# Fitting a helical minibinder to an Acidovorax HEPN domain protein

How does a small protein cover a patch of aliphatic and aromatic side chains while accommodating the charges around it? Nonpolar groups gain from being buried together, but polar groups pay for leaving water unless they find a partner. This site poses that problem on the pEK499-p136 HEPN domain-containing protein from unclassified Acidovorax.

Target sequence, possibly one domain of the protein: MEKQDELLIASYYALTWWAETLNQRHFESPAFDAMPFRDTFVKSRLQSGEGPIALLMPSLYVALVLPRETIFDQYASDFEAIDRQLGRFARNVQTTYKKEQEGNIAFTRHIRNAVSHARTEWMGDGARFHDENSKTSEAFSAEIGIQGLNWLMSALQQIVLKRVRDIQIRQASDNNA

The starting binder has 76 residues and presents two helices to the target: MTEKERIKREFIQRNNLLMGDMQKAFLRAADVQNNSGDEEEKKKANKEFNEFMIEFDKKVDALQDEYERKMKEAES

This is the structural model for those sequences.
């Protein structure tokens, strides 16, 4: 079992619960309004519709950073499909990566690197991601608005689900061995 | 409840608290970006969030190392 597998599984359950409460509009409900919170800042932000913002960084970290580099290799075709769709959402895309000058921008790997190296910024209506290759000085930046980020979070949750299922199948095989 | 099950429950709880800390930190930074008219305040908030993420990543690594150590000890 990979070092982060147990934390990934635990994080997946938490993200699934969050996504479901958002889909059910729980934070806008009278039941939620009646719940006492120690941290009234968080409660008020959730009530004002900031649930997707609250889920953003956990989703990106869990899907792209926590599983280590093997997730990109194992699900390469899934990430290539996501990269193509992000090309439709992204704004102010700038890249000096030589391989990306003819298209096929690796948005998800750039976003992973931006999150992993703490080069992200909330822009009020979306997020900016910056990546840089220290060996080549190649650089990337792009902005993705809230609609694109919501789409990305949903797409990444599907990949995380596949990874969790693969871990559980491996665990079942090990127990039977 | 076995010792291994207790250790796993503890790590699940601690992981959830870490994710909550990250969620709160990002919401606070986003609040400044959304509501401040002061560009220097926005830059400071972003810098503080990014510094938080560096420390957060270290905490995730430390939590996993502690979990592995305790699970290994429970195998005795």

All structures and outcomes here are computed, so every effect on binding is a prediction and none is a measurement. Each design is made from the best design so far and compared with it, and all mutations are in the binder.

## Beside the target's first helix

What does p.Ile12Thr do in the binder's first helix? It is predicted to weaken binding greatly. Ile12 only grazes the target's Ala10, and with threonine the model finds no reliable placement for the binder. So light a contact hardly explains the loss. Threonine is smaller and more polar, and may disturb the binder's own packing.

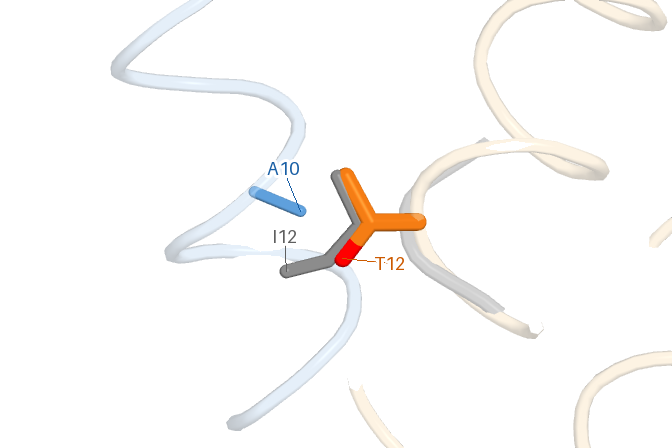
The p.Ile12Thr variant is overlaid on the earlier pose near the target's Ala10, with the old side chain gray, the new one orange and target residues blue. Only one of the repeated predictions is pictured each time, with dashes for its possible hydrogen bonds; the text counts only contacts that most of the models share.

How does p.Leu63Phe fare in the second helix? Predicted binding is about the same. Leucine just brushes the target's Leu7, whereas the larger ring rests against it. Meanwhile the binder's Gln64 loses its packing and backbone hydrogen bond with the target's Lys3, and its Leu27 leaves the target's Phe41. The changes may cancel, and Leu63 stays.

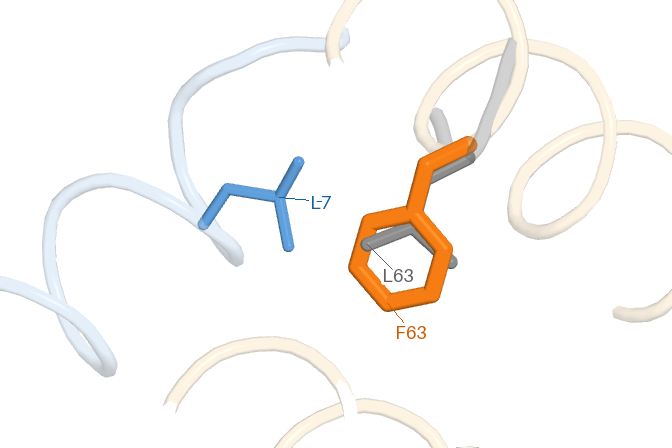
The p.Leu63Phe mutation is shown beside the target's Leu7.

## The central face and its rim

What follows from p.Gln23Ser/p.Met53Gln, one mutation in each helix? The design is far less likely to bind, by the model. Gln23 lies against the target's Trp18 and Pro58 and hydrogen-bonds to the backbone of Ala54, while Met53 lightly touches the target's Met57, Tyr61 and Ala118. The variant has no dependable pose. Serine probably falls short of its partners, and glutamine brings an amide into nonpolar surroundings, but their effects cannot be separated.

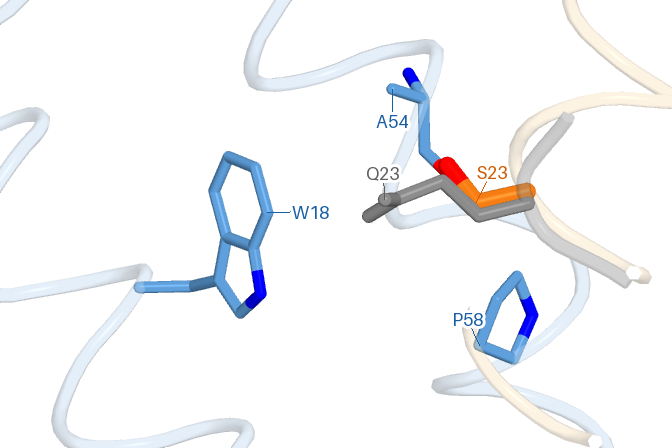
The p.Gln23Ser mutation appears with the target's Trp18, Ala54 and Pro58.

What happens with p.Phe56Gln in the second helix? The result is a large predicted loss. Phe56 packs against the target's Tyr61, and the glutamine variant cannot be placed with confidence. An amide is costly to bury, so this position may need nonpolar character, either for the interface or for the binder's fold.

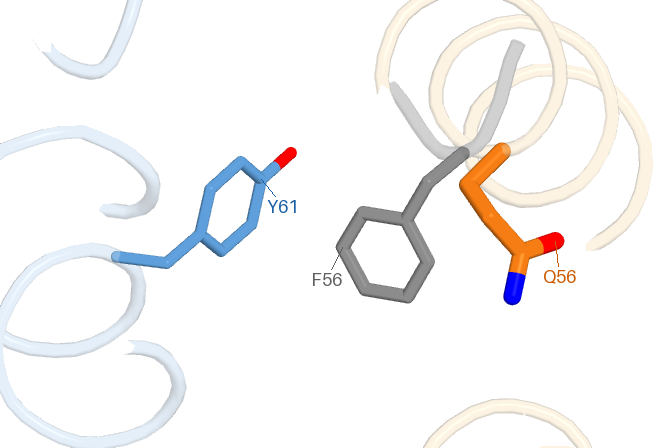
The p.Phe56Gln variant is laid onto the earlier pose next to the target's Tyr61.

How does the first helix respond to p.Phe26Arg? This design is predicted to bind much more weakly. Phe26 sits among the target's Ile53, Leu56, Met57 and Trp122, and no convincing complex emerges with arginine. Those side chains offer no negative charge to compensate a buried guanidinium group, which is a likely cause.

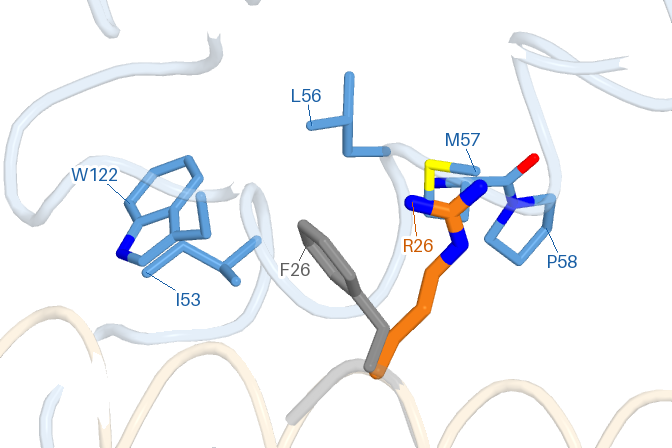
The p.Phe26Arg variant is superposed on the earlier pose among the target's Ile53, Leu56, Met57, Pro58 and Trp122.

What is the effect of p.Asp31Thr/p.Gln33Leu, farther along that helix? Together they are predicted to weaken binding. Threonine still packs on the target's Phe41 and Arg45, but trades aspartate's salt bridge with Arg45 for a hydrogen bond to Glu50. Leucine rests on the target's Trp122, as glutamine did.

Nearby, the binder's Leu27 shifts from the target's Phe41 toward Leu46 and Glu50. The binder's Asn46 gains a hydrogen bond to the Trp122 backbone, while its Asn34 and Gln23 lose theirs to the target's Trp122 and Ala54, respectively. The rearranged rim seems a poorer fit, though neither mutation can be singled out. The starting binder remains the best design so far.

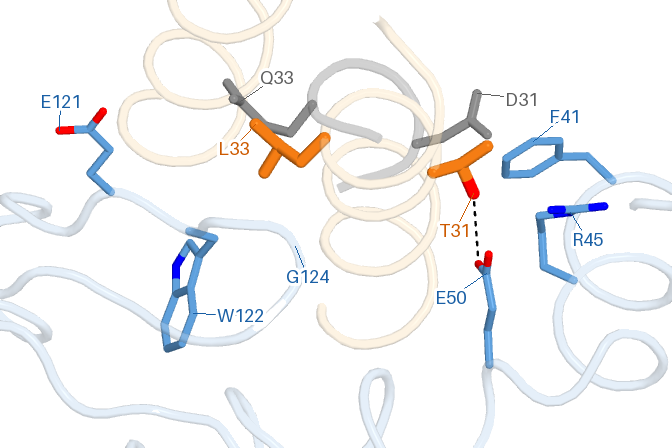
The p.Asp31Thr/p.Gln33Leu mutations are drawn with target residues including Phe41, Arg45, Glu50 and Trp122.

Where does p.Gln23Met/p.Asp57His lead? It gives a predicted gain, and both mutations are carried forward. Met23 keeps glutamine's contact with the target's Trp18 and packs on Ala54, giving up the backbone hydrogen bond and the contact with Pro58. His57, like aspartate, packs on and hydrogen-bonds to the target's Tyr61, which the binder's Met19 now reaches too.

Methionine plausibly suits its nonpolar neighbors, and histidine offers a ring that can still hydrogen-bond, but the credit belongs to the pair. The gain comes although the binder's Lys24 loses its salt bridge to the target's Asp39, Leu27 leaves the target's Phe41, and Asp31 lies near the like-charged target residue Glu50.

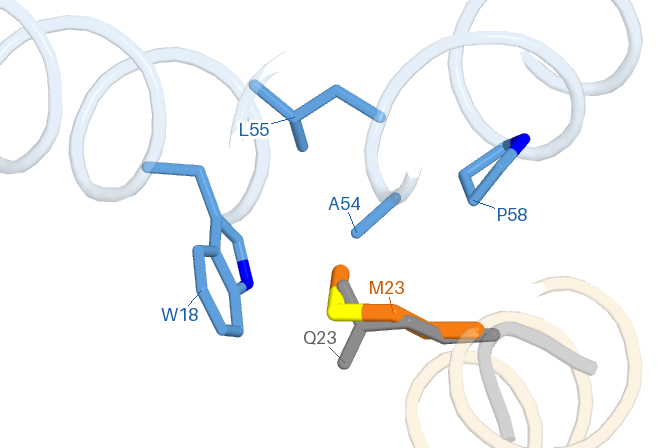
The p.Gln23Met mutation is seen with the target's Trp18, Ala54, Leu55 and Pro58.

What does p.Met23Pro make of the same position? The model makes binding far less likely. Proline retains methionine's contacts with the target's Trp18 and Ala54 and adds Pro58, while the binder's Met19 loses the target's Tyr61. The local contacts do not account for such a drop. Proline lacks a backbone NH and tends to kink a helix, so the cost probably lies in the binder's backbone.

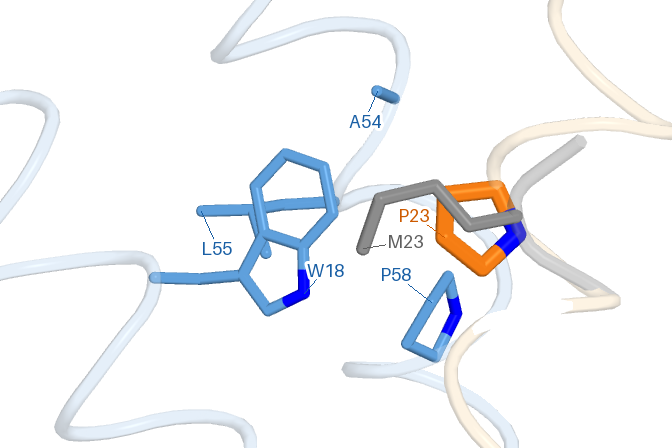
The p.Met23Pro mutation is shown near the target's Trp18, Ala54, Leu55 and Pro58.

## Tyr61 and the charged edges of the target

How does p.Asp65Leu, late in the second helix, compare? It is predicted to bind more weakly. Asp65 forms a salt bridge with the target's Lys3, whereas leucine finds no lasting partner, and the binder's Met19 slips off the target's Tyr61. A nonpolar side chain may be poorly suited to this charged edge, quite apart from the missing bridge.

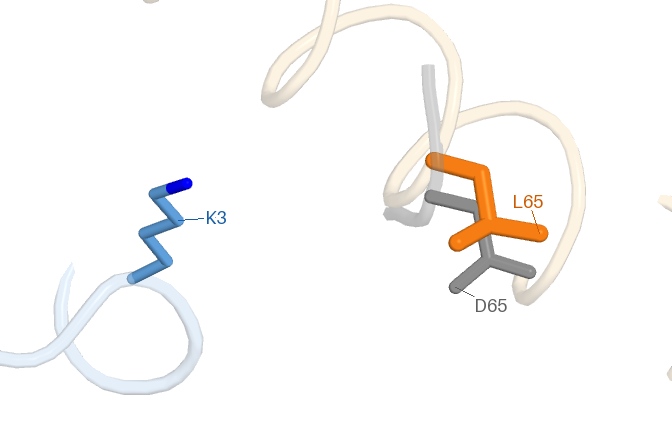
The p.Asp65Leu mutation appears beside the target's Lys3.

What comes of enlarging a ring with p.Phe56Trp? The outcome is a predicted loss. Tryptophan packs on the target's Tyr61 as phenylalanine does, but the binder's Met19 and Met22 lose that tyrosine, and its Ile12 loses the target's Ala10. New packing of Met19 on the target's Pro58, and of Val60 on its Leu7, does not compensate. The bulky indole may crowd its neighbors.

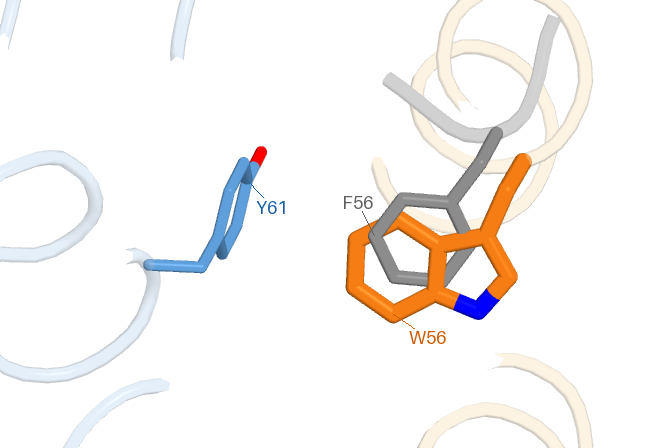
The p.Phe56Trp mutation is drawn next to the target's Tyr61.

And what of the smaller p.Phe56Leu? Predicted binding is essentially unchanged, and Phe56 is kept. Leucine makes no steady contact with the target, so the ring's packing on Tyr61 appears dispensable. Elsewhere, the salt bridge to the target's Lys3 passes from the binder's Asp65 to Glu75, and Phe11 leaves the target's Leu7. Taken with glutamine and tryptophan, this suggests that position 56 needs a nonpolar side chain of moderate size, perhaps to support the binder's own core.

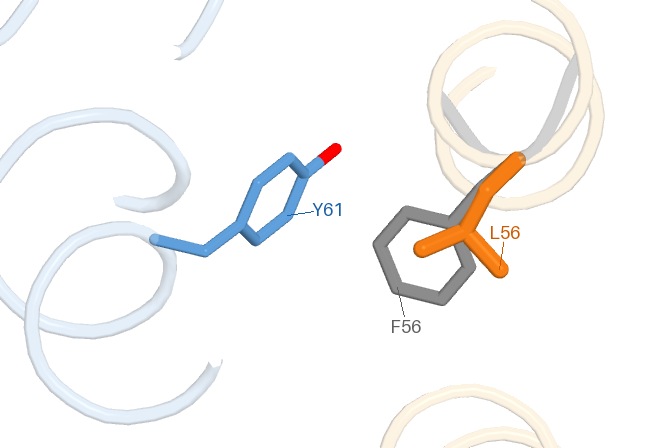
The p.Phe56Leu mutation is pictured with the target's Tyr61.

What does p.Asn46Lys do early in the second helix? It is predicted to weaken binding sharply. Asn46 packs against the target's Glu121, so lysine might seem a natural partner, yet the model cannot settle on a pose. The contacts leave this unexplained. A long, charged side chain may fit badly against this target strand, even with an acid nearby.

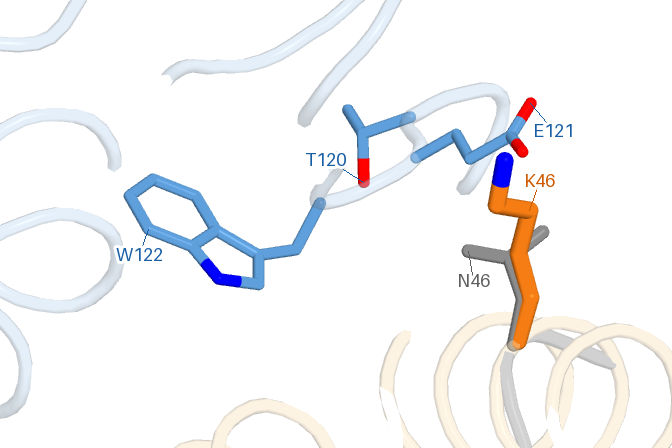
The p.Asn46Lys variant is overlaid on the earlier pose by the target's Thr120, Glu121 and Trp122.

How does p.Arg28Pro affect the first helix? A large predicted loss follows. Proline still touches the target's Phe41, but cannot form the salt bridge that arginine makes with Asp39 in the starting binder. Distant contacts vanish too: the binder's Asn15, Met23 and Asp65 lose the target's Ser11, Trp18 and Lys3, respectively. Such widespread change suggests a distorted helix.

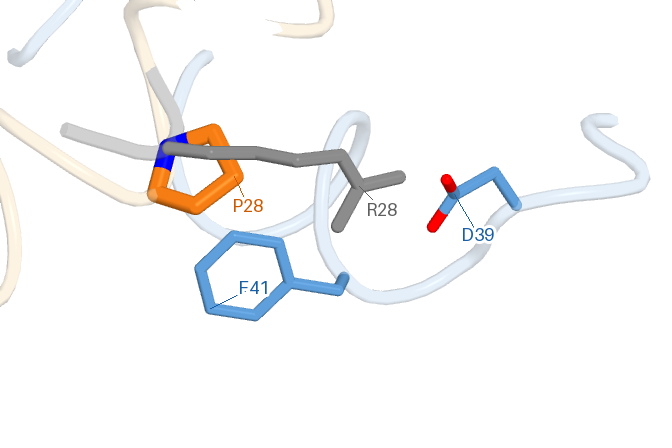
The p.Arg28Pro mutation is shown with the target's Asp39 and Phe41.

## The target's amino-terminal helix and its surroundings

What is the result of p.Phe11Leu in the first helix? The design is predicted to bind more tightly and becomes the best design so far. Phenylalanine packs on the target's Leu7, while leucine contacts both Leu7 and Glu6. The binder's Met19 also reaches the target's Val62. The smaller side chain may let the helices settle together more comfortably. Asp65 loses its salt bridge to the target's Lys3, so that bridge is evidently not required for a predicted gain.

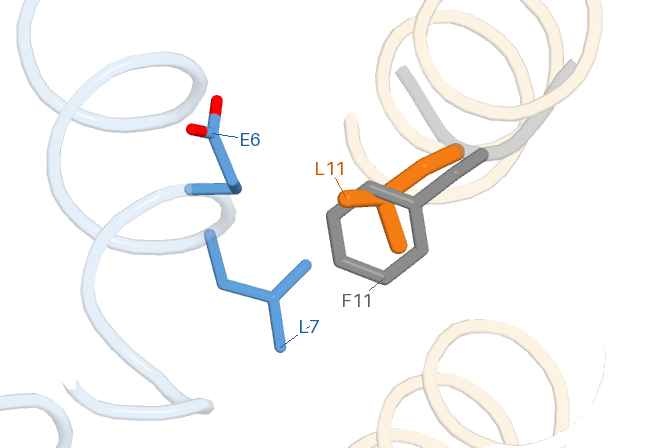
The p.Phe11Leu mutation is seen against the target's Glu6 and Leu7.

How does p.Tyr67Arg fare near the end of the second helix? By the model, it is much less likely to bind. Arginine keeps tyrosine's packing on the target's Glu6 and adds a salt bridge to it, and the binder's Gln64 gains a hydrogen bond to the target's Arg68. However, Leu11 loses the target's Glu6 and Leu7, and the binder's Asn50 loses its hydrogen bond to the target's Thr120. An exposed ion pair is probably poor payment for the displaced packing.

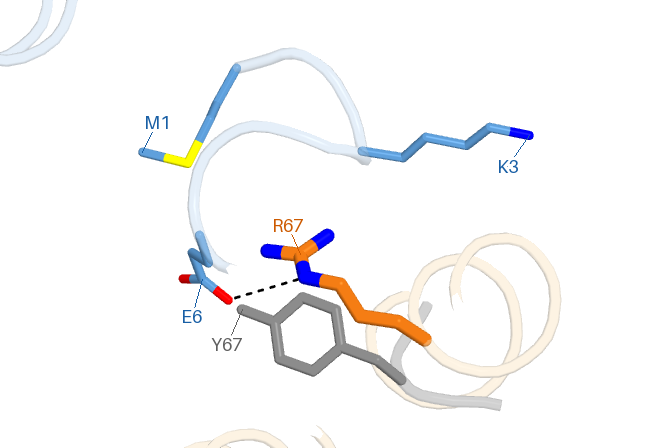
The p.Tyr67Arg mutation is drawn with the target's Met1, Lys3 and Glu6.

What happens when p.Leu11Met/p.His57Leu revisits two altered positions? Binding is predicted to be far weaker. Met11 retains the target's Leu7 but loses Glu6. Leu57 packs on the target's Tyr61 and Ser116 but cannot make histidine's hydrogen bond to the tyrosine, and the binder's Met23 loses the target's Ala54. Leaving the tyrosine hydroxyl without its partner could be costly, although this design does not isolate that effect.

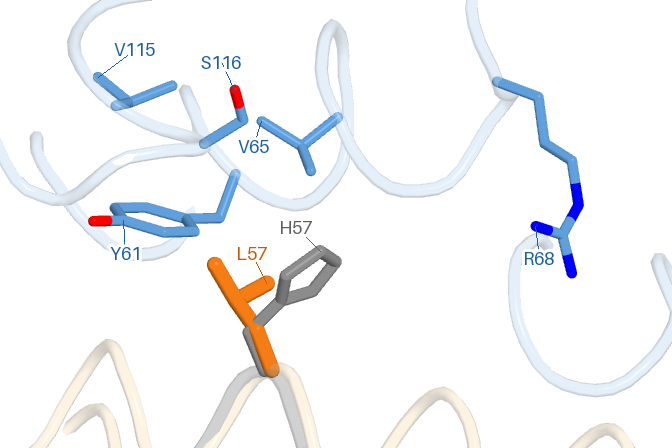
The p.His57Leu mutation appears among the target's Tyr61, Val65, Arg68, Val115 and Ser116.

What does p.Asp61Glu do in the binder's second helix? It makes no appreciable difference to predicted binding. Neither acid holds a steady contact with the target. Adding a methylene while keeping the charge seems to matter little here, and Asp61 stays.

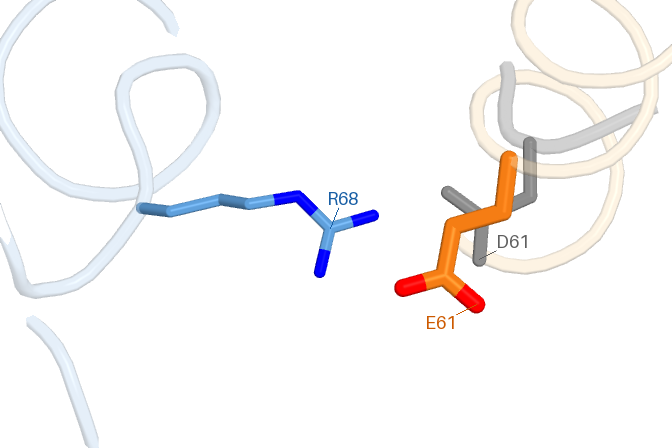
The p.Asp61Glu mutation is shown with the target's Arg68.

How does p.Asn15Phe, in the first helix, compare with the best design so far? It is predicted to strengthen binding and is kept. Phenylalanine packs on the target's Leu7, as asparagine does, but gives up the hydrogen bond to Ser11. Farther away, the binder's Leu27 gains packing on the target's Phe41 and Ile53, and Met53 on the target's Met57. The binder's Leu11, Met19 and Met22 lose the target's Glu6, Val62 and Tyr61, respectively. Covering Leu7 with a broad nonpolar ring, along with the shifted packing, plausibly outweighs these losses.

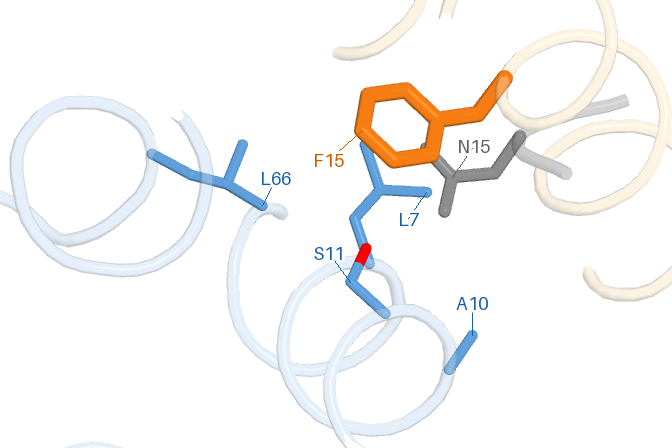
The p.Asn15Phe mutation is pictured with the target's Leu7, Ala10, Ser11 and Leu66.

## The whole interface

The best design overall carries p.Phe11Leu/p.Asn15Phe/p.Gln23Met/p.Asp57His. It is predicted to bind much more tightly than the starting binder, and its interface is modeled with confidence.

Final sequence: MTEKERIKRELIQRFNLLMGDMMKAFLRAADVQNNSGDEEEKKKANKEFNEFMIEFHKKVDALQDEYERKMKEAES

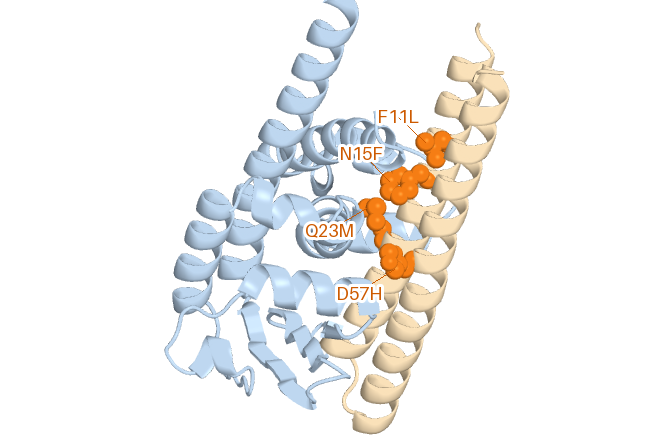
The whole final complex is shown with the target pale blue, the binder pale orange and the side chains that differ from the start as orange spheres.

The predictions favor a largely nonpolar first helix. The binder's Leu11 and Phe15 cover the target's Leu7, with Ile12 beside Ala10. The binder's Met23 meets the target's Trp18, Ala54 and Pro58, and Phe26 fills the patch formed by the target's Ile53, Leu56, Met57 and Trp122. The binder's Met19, Met22 and Leu27 extend this surface, though they are never varied.

On the second helix, the predictions favor phenylalanine or leucine at 56, asparagine over lysine at 46, aspartate over leucine at 65 and tyrosine over arginine at 67. Position 57 appears to suit a side chain that both packs on and hydrogen-bonds to the target's Tyr61, although histidine is tested only alongside another mutation.

They disfavor proline within the first helix, arginine at 26, polar replacements at 12 and 56, and extra bulk at 56. Salt bridges at the edges come and go, and the modeled designs give little reason to trade good packing for one.